Design review of a minibinder against an Actinomycetota esterase

The binder covers a surface of this Actinomycetota esterase where several helices and their connecting loops meet. The helices present leucine, valine, methionine and phenylalanine side chains, while the neighboring loops carry several acidic residues. All structures and outcomes here are computed, reflecting predicted interface quality without experimental support.

Target sequence: MSVQERIGKALARGQRRLPKAVLRRRHGEPPTIDGHTLDLQIHAYASLVQAARARSADSDVTTQMVRDGFDAMVEIASGAPVAEVSVHDRTIPGPAGNIPIRLYHPPRTSGRSDAIVWFHQGGGVIGGLETDHTLCTMLSDACQAVVISVDYRLAPEHPFPADVVDSLAAYQWVIDYADGLGIDPGRVAVAGTSQGGKISAVVCQERRREGLAAPVAQILLYPGLDATWQGGSRDTMAEAWPLGELILQFFALMGGITDDNADDRRASPGLEPNLTGQPPALIVTAGFDPLRSEGDAYAAALKDADGRVVHRCEGELTHSFTVMGAVSKAAQEATERIARDAAALLANA

Starting binder, 86 residues: MDYRRRFRKLWRKLSKAERRELQRLFAKVFKEYLKNGDKEVFLKELKKKHRSVKANFSDRELVQYFLAMKEAVFGFYPPFKEEEKS

In silico complex, binder last:
């Protein structure tokens, strides 16, 4: 991290400590859209990021620069990891070669542990093992579970369905090697943010369709579940930060999702007509998020199929709020609630 | 008039086949652009074939939409990094 990036990080994190009146004076009032008022500290952080971006020349950009930029944003804004959780990287065999994974072990366990197979955010184009690192430590600690974060193949190098194929293989590997991991293969959940929420839902649906043992629970955080969705928050939050209409179209274009395959069940698990028997779910949506409507609709559809669902919308927060705990108290508190609710979900599964 | 609102309105009026052609155009264009960051390759690709897309959108609209998407994607560039002075 350069000297200038370290200064920017300190500035962004320092804003979290300023009085609300100072933030309003510097950045103006946060917007209100659809009855949601944006968290003031997220508004302040977004304002700093947009001001810093505006000072850049009309520079050209590469895929690697897009990935590096997202990783820098995560580095700046993420809350502190739980230090007592041990972290270990390895690879596992996959259908197109080795798949990197990160293992998270809570400091104390007795007998075989519960487990969570984690899938990161990033539209299938960006992100990796570092993206949701803090949340993975929080889940491992709160749930007293082994968390297995999967570094699935990304587009555009490996377009849809490569991410789903790798993720299904990684889930099956965890089940097959449960004894070596110290986990109970009957107590494995899936979880993820954004694209990882989609992948988690797909894993649940595909295993049921194949007659295989399903995950014990699913944790879907601001998930993108229906590539065919039109209207609702796609319209009203089209210009939201950090995720808006243009970024969604970018991810679809690079991922190889078009009108030809947008209704594919591995692209749009929200289109599944029969949700009977899907695992208990925690579903959390964000107010300032174009994906809010399809996430809320999936929670309703699971409830209509007599599923067990804990569902809420964090109305003042944005897409990716779980990586904003260092810059927003509200984002930090919402992320802590997710960890507690995930623990309760697993205990009652 | 906000070009993003105009583009979104036109998009909703396209047939499925028309949307696929536009998606293929922008996928090709962005794939080539992001390989090296060379916007001249992008501009050349937009001028070539794609006559049915150009029946629905002017060249100016297509360029403006590409630049808006490039600007949005550039927002992932490391925040607070000062541009190298040249």
């Amino acid at each position: 991290m350069s000297v200038q990036e370290r200064i920017g990080k300190a500035l962004a994190r320092g804003q979290r400590r300023l009085p609300k009146a100072v933030l309003r004076r510097r950045h103006g009032e946060p917007p209100t859209i659809d009855g949601h008022t944006l968290d003031l500290q997220i508004h302040a952080y977004a304002s700093l990021v947009q001001a810093a971006r505006a000072r850049s020349a009309d520079s050209d950009v590469t895929t690697q620069m897009v990935r590096d930029g997202f990783d820098a944003m995560v580095e700046i804004a993420s809350g502190a990891p739980v230090a007592e959780v041990s972290v270990h990287d390895r690879t596992i065999p996959g259908p197109a070669g080795n798949i990197p994974i990160r293992l998270y072990h809570p400091p104390r366990t007795s007998g075989r542990s519960d487990a969570i197979v984690w899938f990161h955010q990033g539209g299938g184009v960006i992100g990796g093992l570092e993206t949701d690192h803090t949340l993975c430590t929080m889940l491992s600690d709160a749930c007293q579970a082994v968390v297995i974060s999967v570094d699935y193949r990304l587009a555009p190098e490996h377009p849809f369905p490569a991410d789903v194929v790798d993720s299904l293989a990684a889930y099956q590997w965890v089940i097959d090697y449960a004894d070596g991991l110290g986990i109970d293969p009957g107590r494995v959940a899936v979880a993820g943010t954004s694209q990882g929420g989609k992948i988690s839902a797909v894993v649940c649906q595909e295993r049921r369709r194949e007659g295989l043992a399903a995950p014990v629970a699913q944790i879907l955080l601001y998930p993108g579940l229906d590539a065919t969705w039109q209207g609702g928050s796609r319209d009203t939050m089209a210009e939201a930060w950090p995720l808006g209409e243009l970024i969604l179209q970018f991810f679809a274009l690079m991922g190889g999702i078009t009108d030809d395959n947008a209704d594919d069940r591995r692209a749009s698990p929200g289109l599944e007509p029969n949700l009977t028997g899907q695992p208990p779910a925690l579903i959390v949506t964000a107010g300032f998020d174009p994906l809010r409507s399809e996430g809320d609709a999936y929670a309703a559809a699971l409830k209509d199929a007599d599923g067990r669902v804990v569902h809420r919308c964090e109305g003042e927060l944005t897409h990716s709020f779980t990586v904003m705990g260092a810059v927003s108290k509200a984002a930090q508190e919402a992320t802590e609630r997710i960890a507690r609710d995930a623990a309760a979900l697993l205990a009652n599964a | 008039m906000d070009y993003r609102r105009r583009f979104r309105k036109l998009w909703r009026k396209l047939s499925k086949a028309e949307r696929r052609e536009l998606q293929r155009l922008f996928a090709k264009v962005f794939k080539e652009y992001l390989k090296n960051g060379d916007k001249e390759v992008f501009l050349k690709e937009l001028k070539k074939k794609h006559r049915s897309v150009k029946a629905n959108f002017s060249d100016r609209e297509l360029v403006q939409y590409f630049l808006a998407m490039k600007e949005a994607v550039f927002g992932f560039y490391p925040p607070f990094k000062e541009e190298e002075k040249s």

The binder meets the target through helices 1, 2 and 5 and its C-terminal loop. Edited positions always belong to the binder, and each mutant is compared with the parent, the best design up to that point.

1. The edits are p.Leu34Met and p.Met69Leu. Leu34, in helix 2, rests on target Val61, Thr62, Phe250 and Met254 and shares a backbone hydrogen bond with Thr63. Met69, in helix 5, touches target Gln249, Phe250 and Leu253. The pair is computed to be favorable and is carried forward. Met34 keeps the same partners, Leu69 retains only target Leu253, and binder Ala68 gains target Leu246. Flexible methionine may fit the hydrophobic patch better at position 34, but neither edit is tested alone.

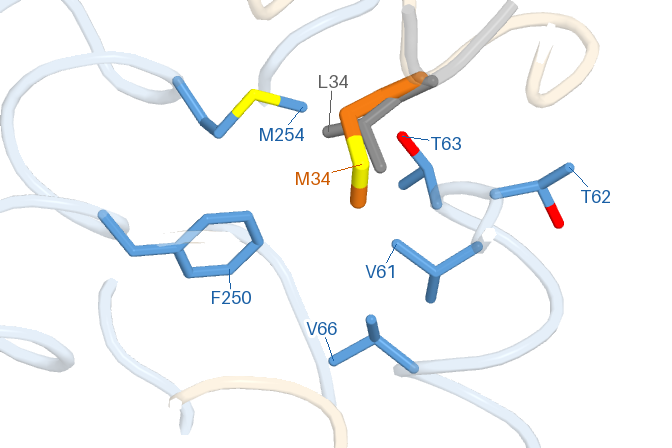
The p.Leu34Met edit beside target Val61, Thr62, Phe250 and Met254, with the old side chain gray, the new one orange and target residues blue. Only one of the repeated predictions is pictured each time, with dashes for its possible hydrogen bonds; the description keeps to bonds found in a majority of the models.

2. This mutant combines p.Gln23Tyr and p.Lys81Trp. Gln23, in helix 2, touches target Thr258 and hydrogen-bonds to the Asp259 backbone, while Lys81, in the terminal loop, grazes target Glu5. Predicted affinity decreases sharply, so the parent stays. Tyr23 bonds instead to the backbone of target Ala252, Leu253 and Ile257, and Trp81 lies on target Glu5, Ala72 and Ile76. Binder Lys39 loses its salt bridge to target Asp60, suggesting that the larger rings disturb the fit elsewhere.

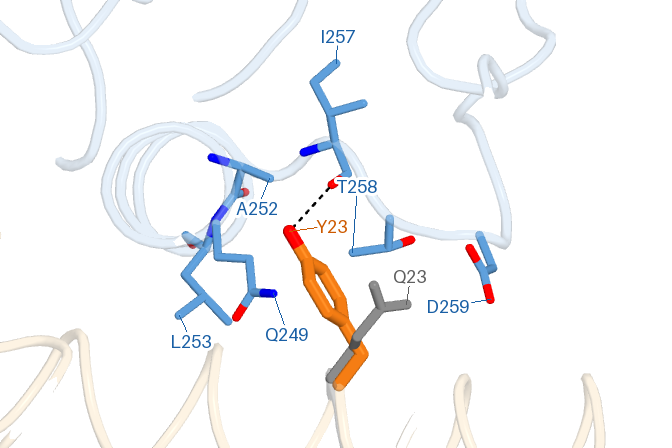
The p.Gln23Tyr edit with target Ala252, Leu253, Ile257, Thr258 and Asp259.

3. Next come p.Arg20Asp and p.Pro79Gln. Arg20, in helix 2, forms a salt bridge with target Asp260, and loop residue Pro79 has no steady partner. The modelled interaction gets much weaker, and both edits are dropped. The binder can no longer be placed reliably. Repulsion between the two aspartates is a plausible cause, though losing proline could also loosen the loop.

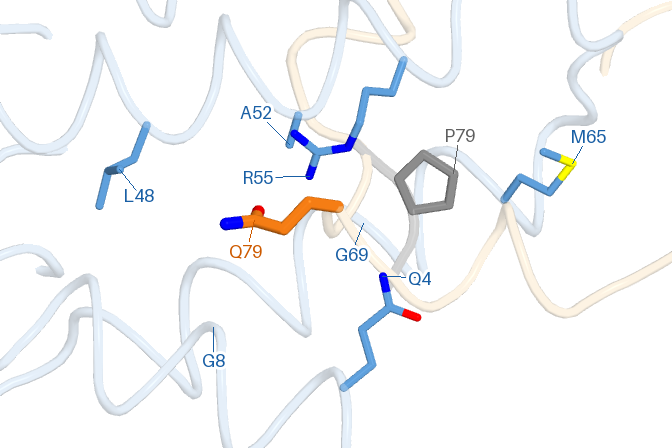
The p.Pro79Gln edit laid onto the parent's pose, with target Leu48, Ala52, Met65 and Gly69.

4. Helix 5 receives p.Tyr65Val and p.Tyr77Phe. Tyr65 leans on and hydrogen-bonds to target Gln249, while Tyr77 brushes target Gly69. The mutant is computed to be strongly unfavorable and is set aside. No dependable binding position emerges. Valine offers neither the reach nor the hydroxyl of Tyr65, which may explain the loss, but Tyr77 gives up its hydroxyl too.

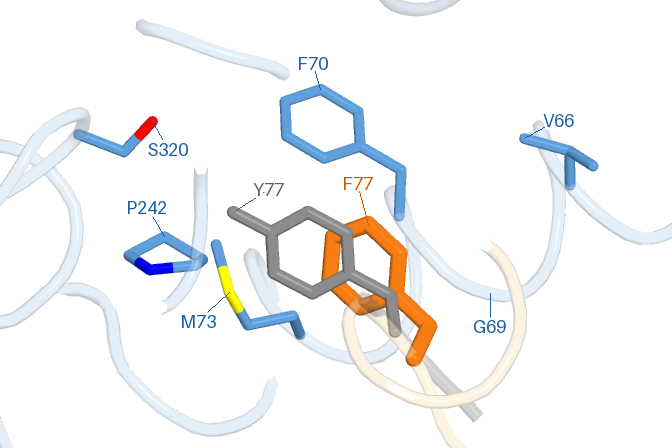
The p.Tyr77Phe edit among target Val66, Gly69, Phe70 and Met73.

5. Here p.Tyr33Trp accompanies p.Lys81Trp. Tyr33, in helix 2, lies against target Asp60 and Val61, hydrogen-bonding to the former and to the backbone of the latter. Lys81 skims target Glu5. Predicted affinity decreases greatly, and the parent is retained. Trp33 touches target Val61 but makes neither bond, and Trp81 again reaches target Glu5, Ala72 and Ile76. The missing bonds may matter, although both Trp81 mutants lose the bridge from binder Lys39 to target Asp60, so bulk at position 81 is also suspect.

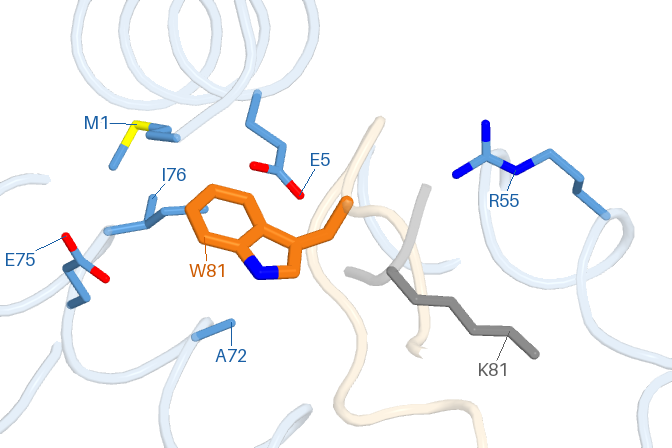
The p.Lys81Trp edit near target Glu5, Ala72 and Ile76, with the parent laid onto the mutant's pose.

6. The edits are p.Arg19Leu, p.Ala68Pro, p.Glu71Leu and p.Glu82Gln. Arg19 lightly contacts target Gln230 and Asp259, and Ala68 touches target Leu246. The Glu71 backbone bonds to target Arg53, and Glu82 meets target Ser2. The modelled interaction gets far weaker, and nothing is kept. The complex is too uncertain to show new contacts. Proline, lacking a backbone hydrogen-bond donor, may disrupt helix 5, but its effect is not isolated.

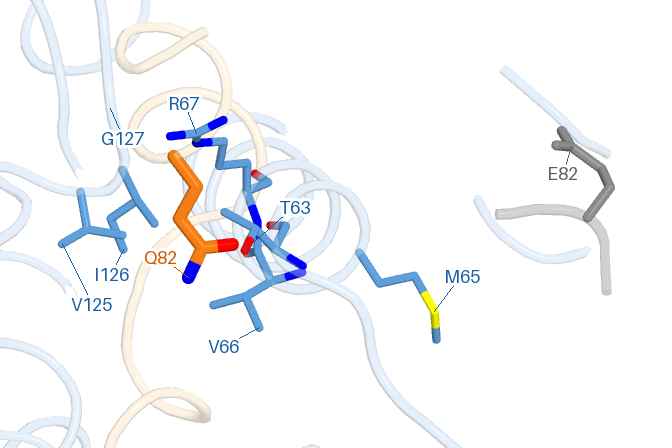
The p.Glu82Gln edit laid onto the parent's pose, with target Thr63, Met65, Val66 and Ile126.

7. This mutant pairs p.Phe76Thr with p.Pro78Leu, where helix 5 runs into the terminal loop. Phe76 sits on target Phe70 and Ile247, and Pro78 just reaches target Gly69. Predicted affinity increases, making this the new parent. Thr76 touches target Pro242, Leu78 covers target Val61 and Met65, and binder Tyr77 gains target Val66 and Ile126. The smaller threonine may make room for Tyr77 while leucine adds hydrophobic contact, though the gain belongs to the pair.

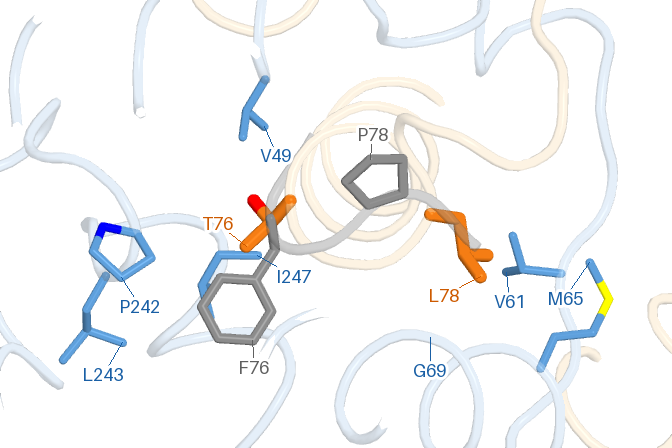
The p.Phe76Thr and p.Pro78Leu edits with target Val61, Met65, Pro242 and Ile247.

8. Next are p.Ala72Ser and p.Lys81Val. Binder Ala72, in helix 5, touches target Leu246, and Lys81 now has no consistent partner. Predicted affinity is essentially unchanged, so the parent stays. Ser72 still meets target Leu246, and Val81 remains unengaged. Serine is probably small enough to stand in for alanine.

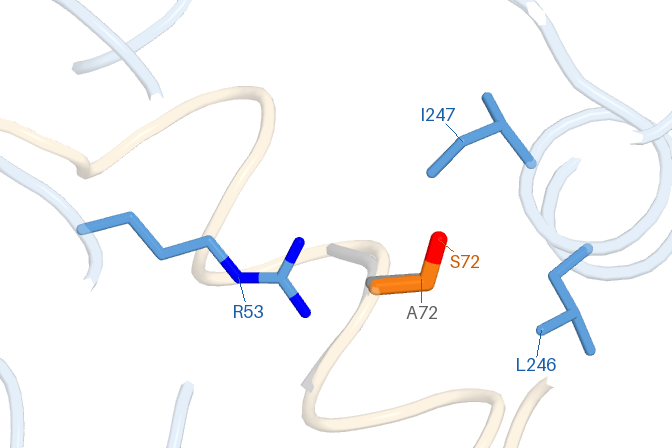
The p.Ala72Ser edit beside target Arg53, Leu246 and Ile247.

9. This mutant carries p.Phe7Met, p.Lys31Glu, p.Lys39Met and p.Lys70Ile. Phe7, in helix 1, touches target Glu245, Leu246 and Gln249, and Lys31 lies on target Pro156 and Met254. Lys39 and Lys70 form salt bridges with target Asp60, and Lys70 also bonds to the backbone of target Ala57 and Ser59. The set is computed to be highly unfavorable and is discarded. The binder finds no well-defined position, plausibly because it sheds so much positive charge beside an acidic loop.

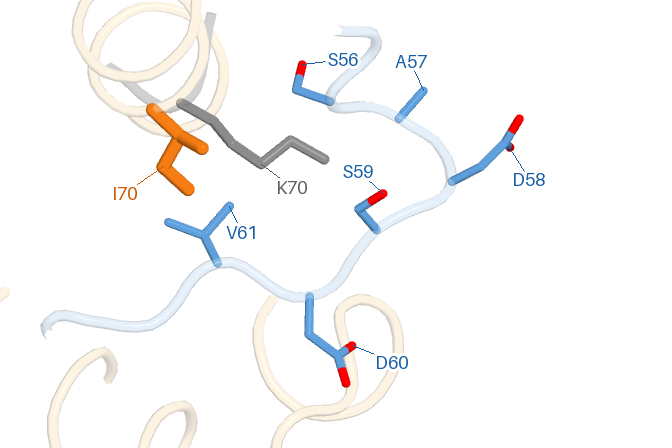
The p.Lys70Ile edit along the target stretch from Ser56 to Val61.

10. The edits are p.Phe26Glu, p.Val73Ile, p.Thr76Ile and p.Tyr77Asn. Phe26, in helix 2, touches target Leu253. In helix 5, Val73 meets target Val66 and Phe250, Thr76 meets target Pro242, and Tyr77 sits among target Val66, Phe70, Ile126 and Ile247. Predicted affinity decreases steeply, and the parent stands. The model offers no trustworthy arrangement. Trading aromatic rings for polar groups probably costs hydrophobic contact, and the isoleucines may add crowding.

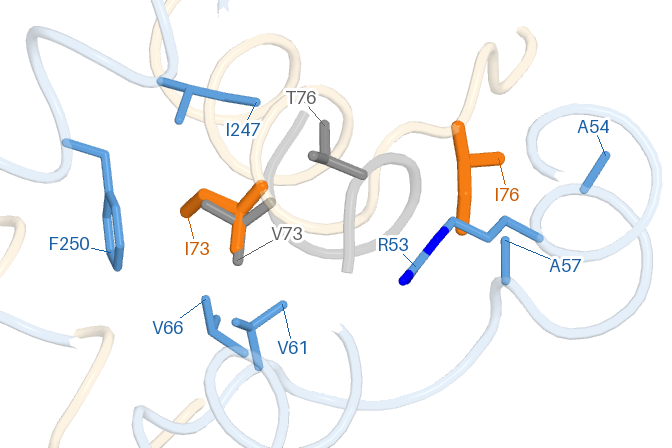
The p.Val73Ile and p.Thr76Ile edits with target Val61, Val66, Ile247 and Phe250.

11. Here p.Tyr3Ser, p.Asn36Ser, p.Leu69Phe and p.Phe80Lys come together. Tyr3 touches target Ala57, Asn36 grazes target Thr62, and Leu69 now spans target Leu246, Gln249, Phe250 and Leu253. Loop residue Phe80 nestles among target Glu5, Gly8, Val49, Ala52, Met73 and Ile76. The modelled interaction gets much weaker, and the edits are dropped. Ser3 disengages, Ser36 and Phe69 keep their partners, and Lys80 contacts only target Ala52 and Arg53. Binder Pro79 also loses target Val49 and Met73. A likely contributor is that charged lysine cannot replace the ring in this largely nonpolar site.

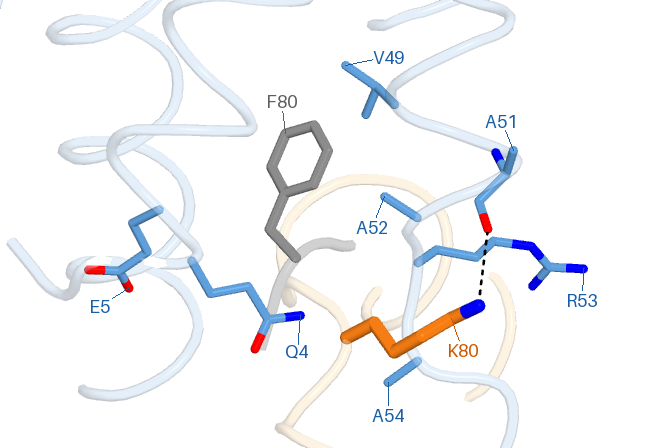
The p.Phe80Lys edit near target Glu5, Val49, Ala52 and Arg53.

12. This mutant combines p.Tyr65Thr, p.Ala72Tyr, p.Thr76Arg and p.Lys85Gln. Tyr65 bonds to target Gln249, binder Ala72 and Thr76 touch target Leu246 and Pro242 respectively, and Lys85 has no lasting contact. It is computed to be very unfavorable and is not kept. Its placement on the target is unresolved. Large side chains may not fit at positions 72 and 76, and the Tyr65 ring is removed, as in mutant 4.

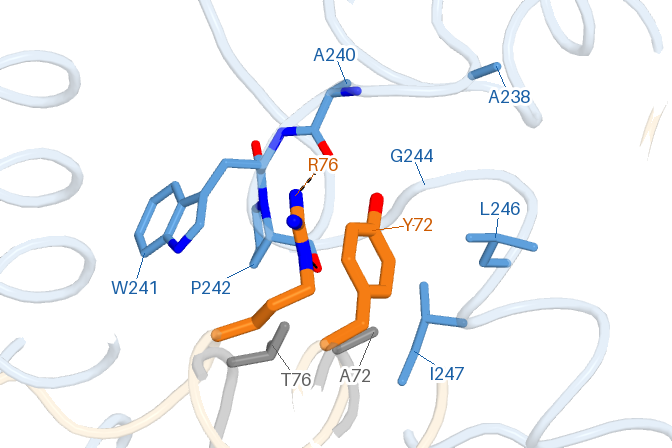
The p.Thr76Arg and p.Ala72Tyr edits with target Trp241, Pro242, Leu246 and Ile247.

13. The edits are p.Phe7Trp, p.Ala72Ser, p.Lys81Val and p.Glu83Pro. Phe7 lies on target Glu245, Leu246 and Gln249, and binder Ala72 on target Leu246, while Lys81 and Glu83 lack steady partners. The modelled interaction gets stronger, and all four edits pass into the parent. Trp7 only brushes target Leu246 and Gln249, Ser72 skims target Leu246 and Ile247, Pro83 grazes target Ser56, and Val81 stays free. Elsewhere, binder Trp11 gains target Glu245, binder Gln23 settles against target Asp259, and binder Arg12 forms a salt bridge with target Asp235. Since mutant 8 is neutral, Trp7 or Pro83 probably matters, perhaps by shifting helix 1 or stiffening the loop.

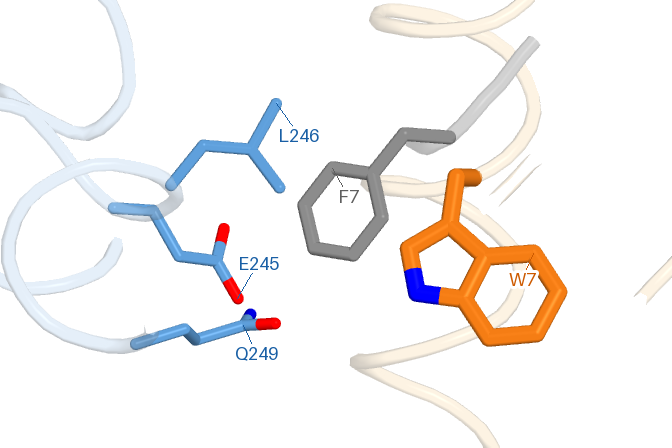
The p.Phe7Trp edit beside target Glu245, Leu246 and Gln249.

14. This mutant carries p.Arg4Trp, p.Arg8Asn, p.Phe26Ala and p.Asn36Leu. In helix 1, Arg4 touches target Leu246 near the like-charged target Arg53, and Arg8 forms a salt bridge with target Glu239. Phe26 rests on target Leu253, and Asn36 brushes target Thr62. Predicted affinity decreases sharply, leaving the parent in place. Trp4 meets target Glu239 and Leu246, Asn8 disengages, and Ala26 and Leu36 keep their partners. Binder Trp11 and Gln23 lose hydrogen bonds to target Glu245 and Asp259. The lost bridge and smaller side chain at position 26 may outweigh any relief of repulsion.

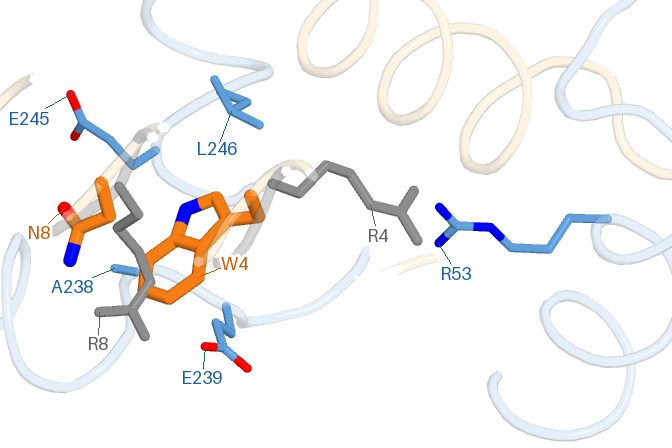
The p.Arg4Trp and p.Arg8Asn edits with target Arg53, Glu239, Glu245 and Leu246.

The best design is mutant 13, whose modelled interaction is confidently placed and far stronger than that of the starting binder. It carries p.Phe7Trp, p.Leu34Met, p.Met69Leu, p.Ala72Ser, p.Phe76Thr, p.Pro78Leu, p.Lys81Val and p.Glu83Pro.

Final sequence: MDYRRRWRKLWRKLSKAERRELQRLFAKVFKEYMKNGDKEVFLKELKKKHRSVKANFSDRELVQYFLALKESVFGTYLPFVEPEKS

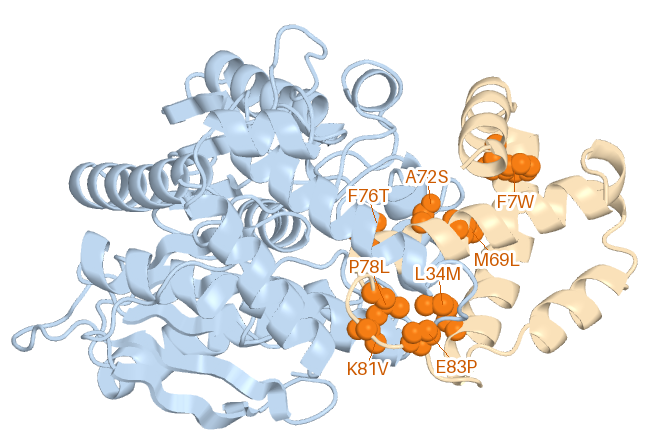
The whole final complex, with the target pale blue, the binder pale orange and side chains that differ from the start as orange spheres.

The predictions favor a hydrophobic center bordered by positive charge, although grouped edits make each position's preference an inference. Binder Phe26, Phe30, Met34, Leu69 and Val73 supply nonpolar side chains to the patch around target Phe250, Leu253 and Met254, and binder Phe74 and Leu78 cover target Val61. Aromatic rings suit position 77, against target Val66, Phe70 and Ile126, and position 80, against target Val49 and Ala52. Small residues suit positions 72 and 76.

Around that center, binder Arg8, Arg12 and Lys39 pair with target Glu239, Asp235 and Asp60 respectively, and binder Arg20 and Arg24 with target Asp260. Binder Gln23, Tyr33 and Tyr65 provide hydrogen bonds to target Asp259, Asp60 and Gln249. The predictions disfavor mutants that remove these polar partners, reverse their charge, replace the central aromatics with polar residues, put proline within helix 5, or add large side chains at positions 72, 76 or 81.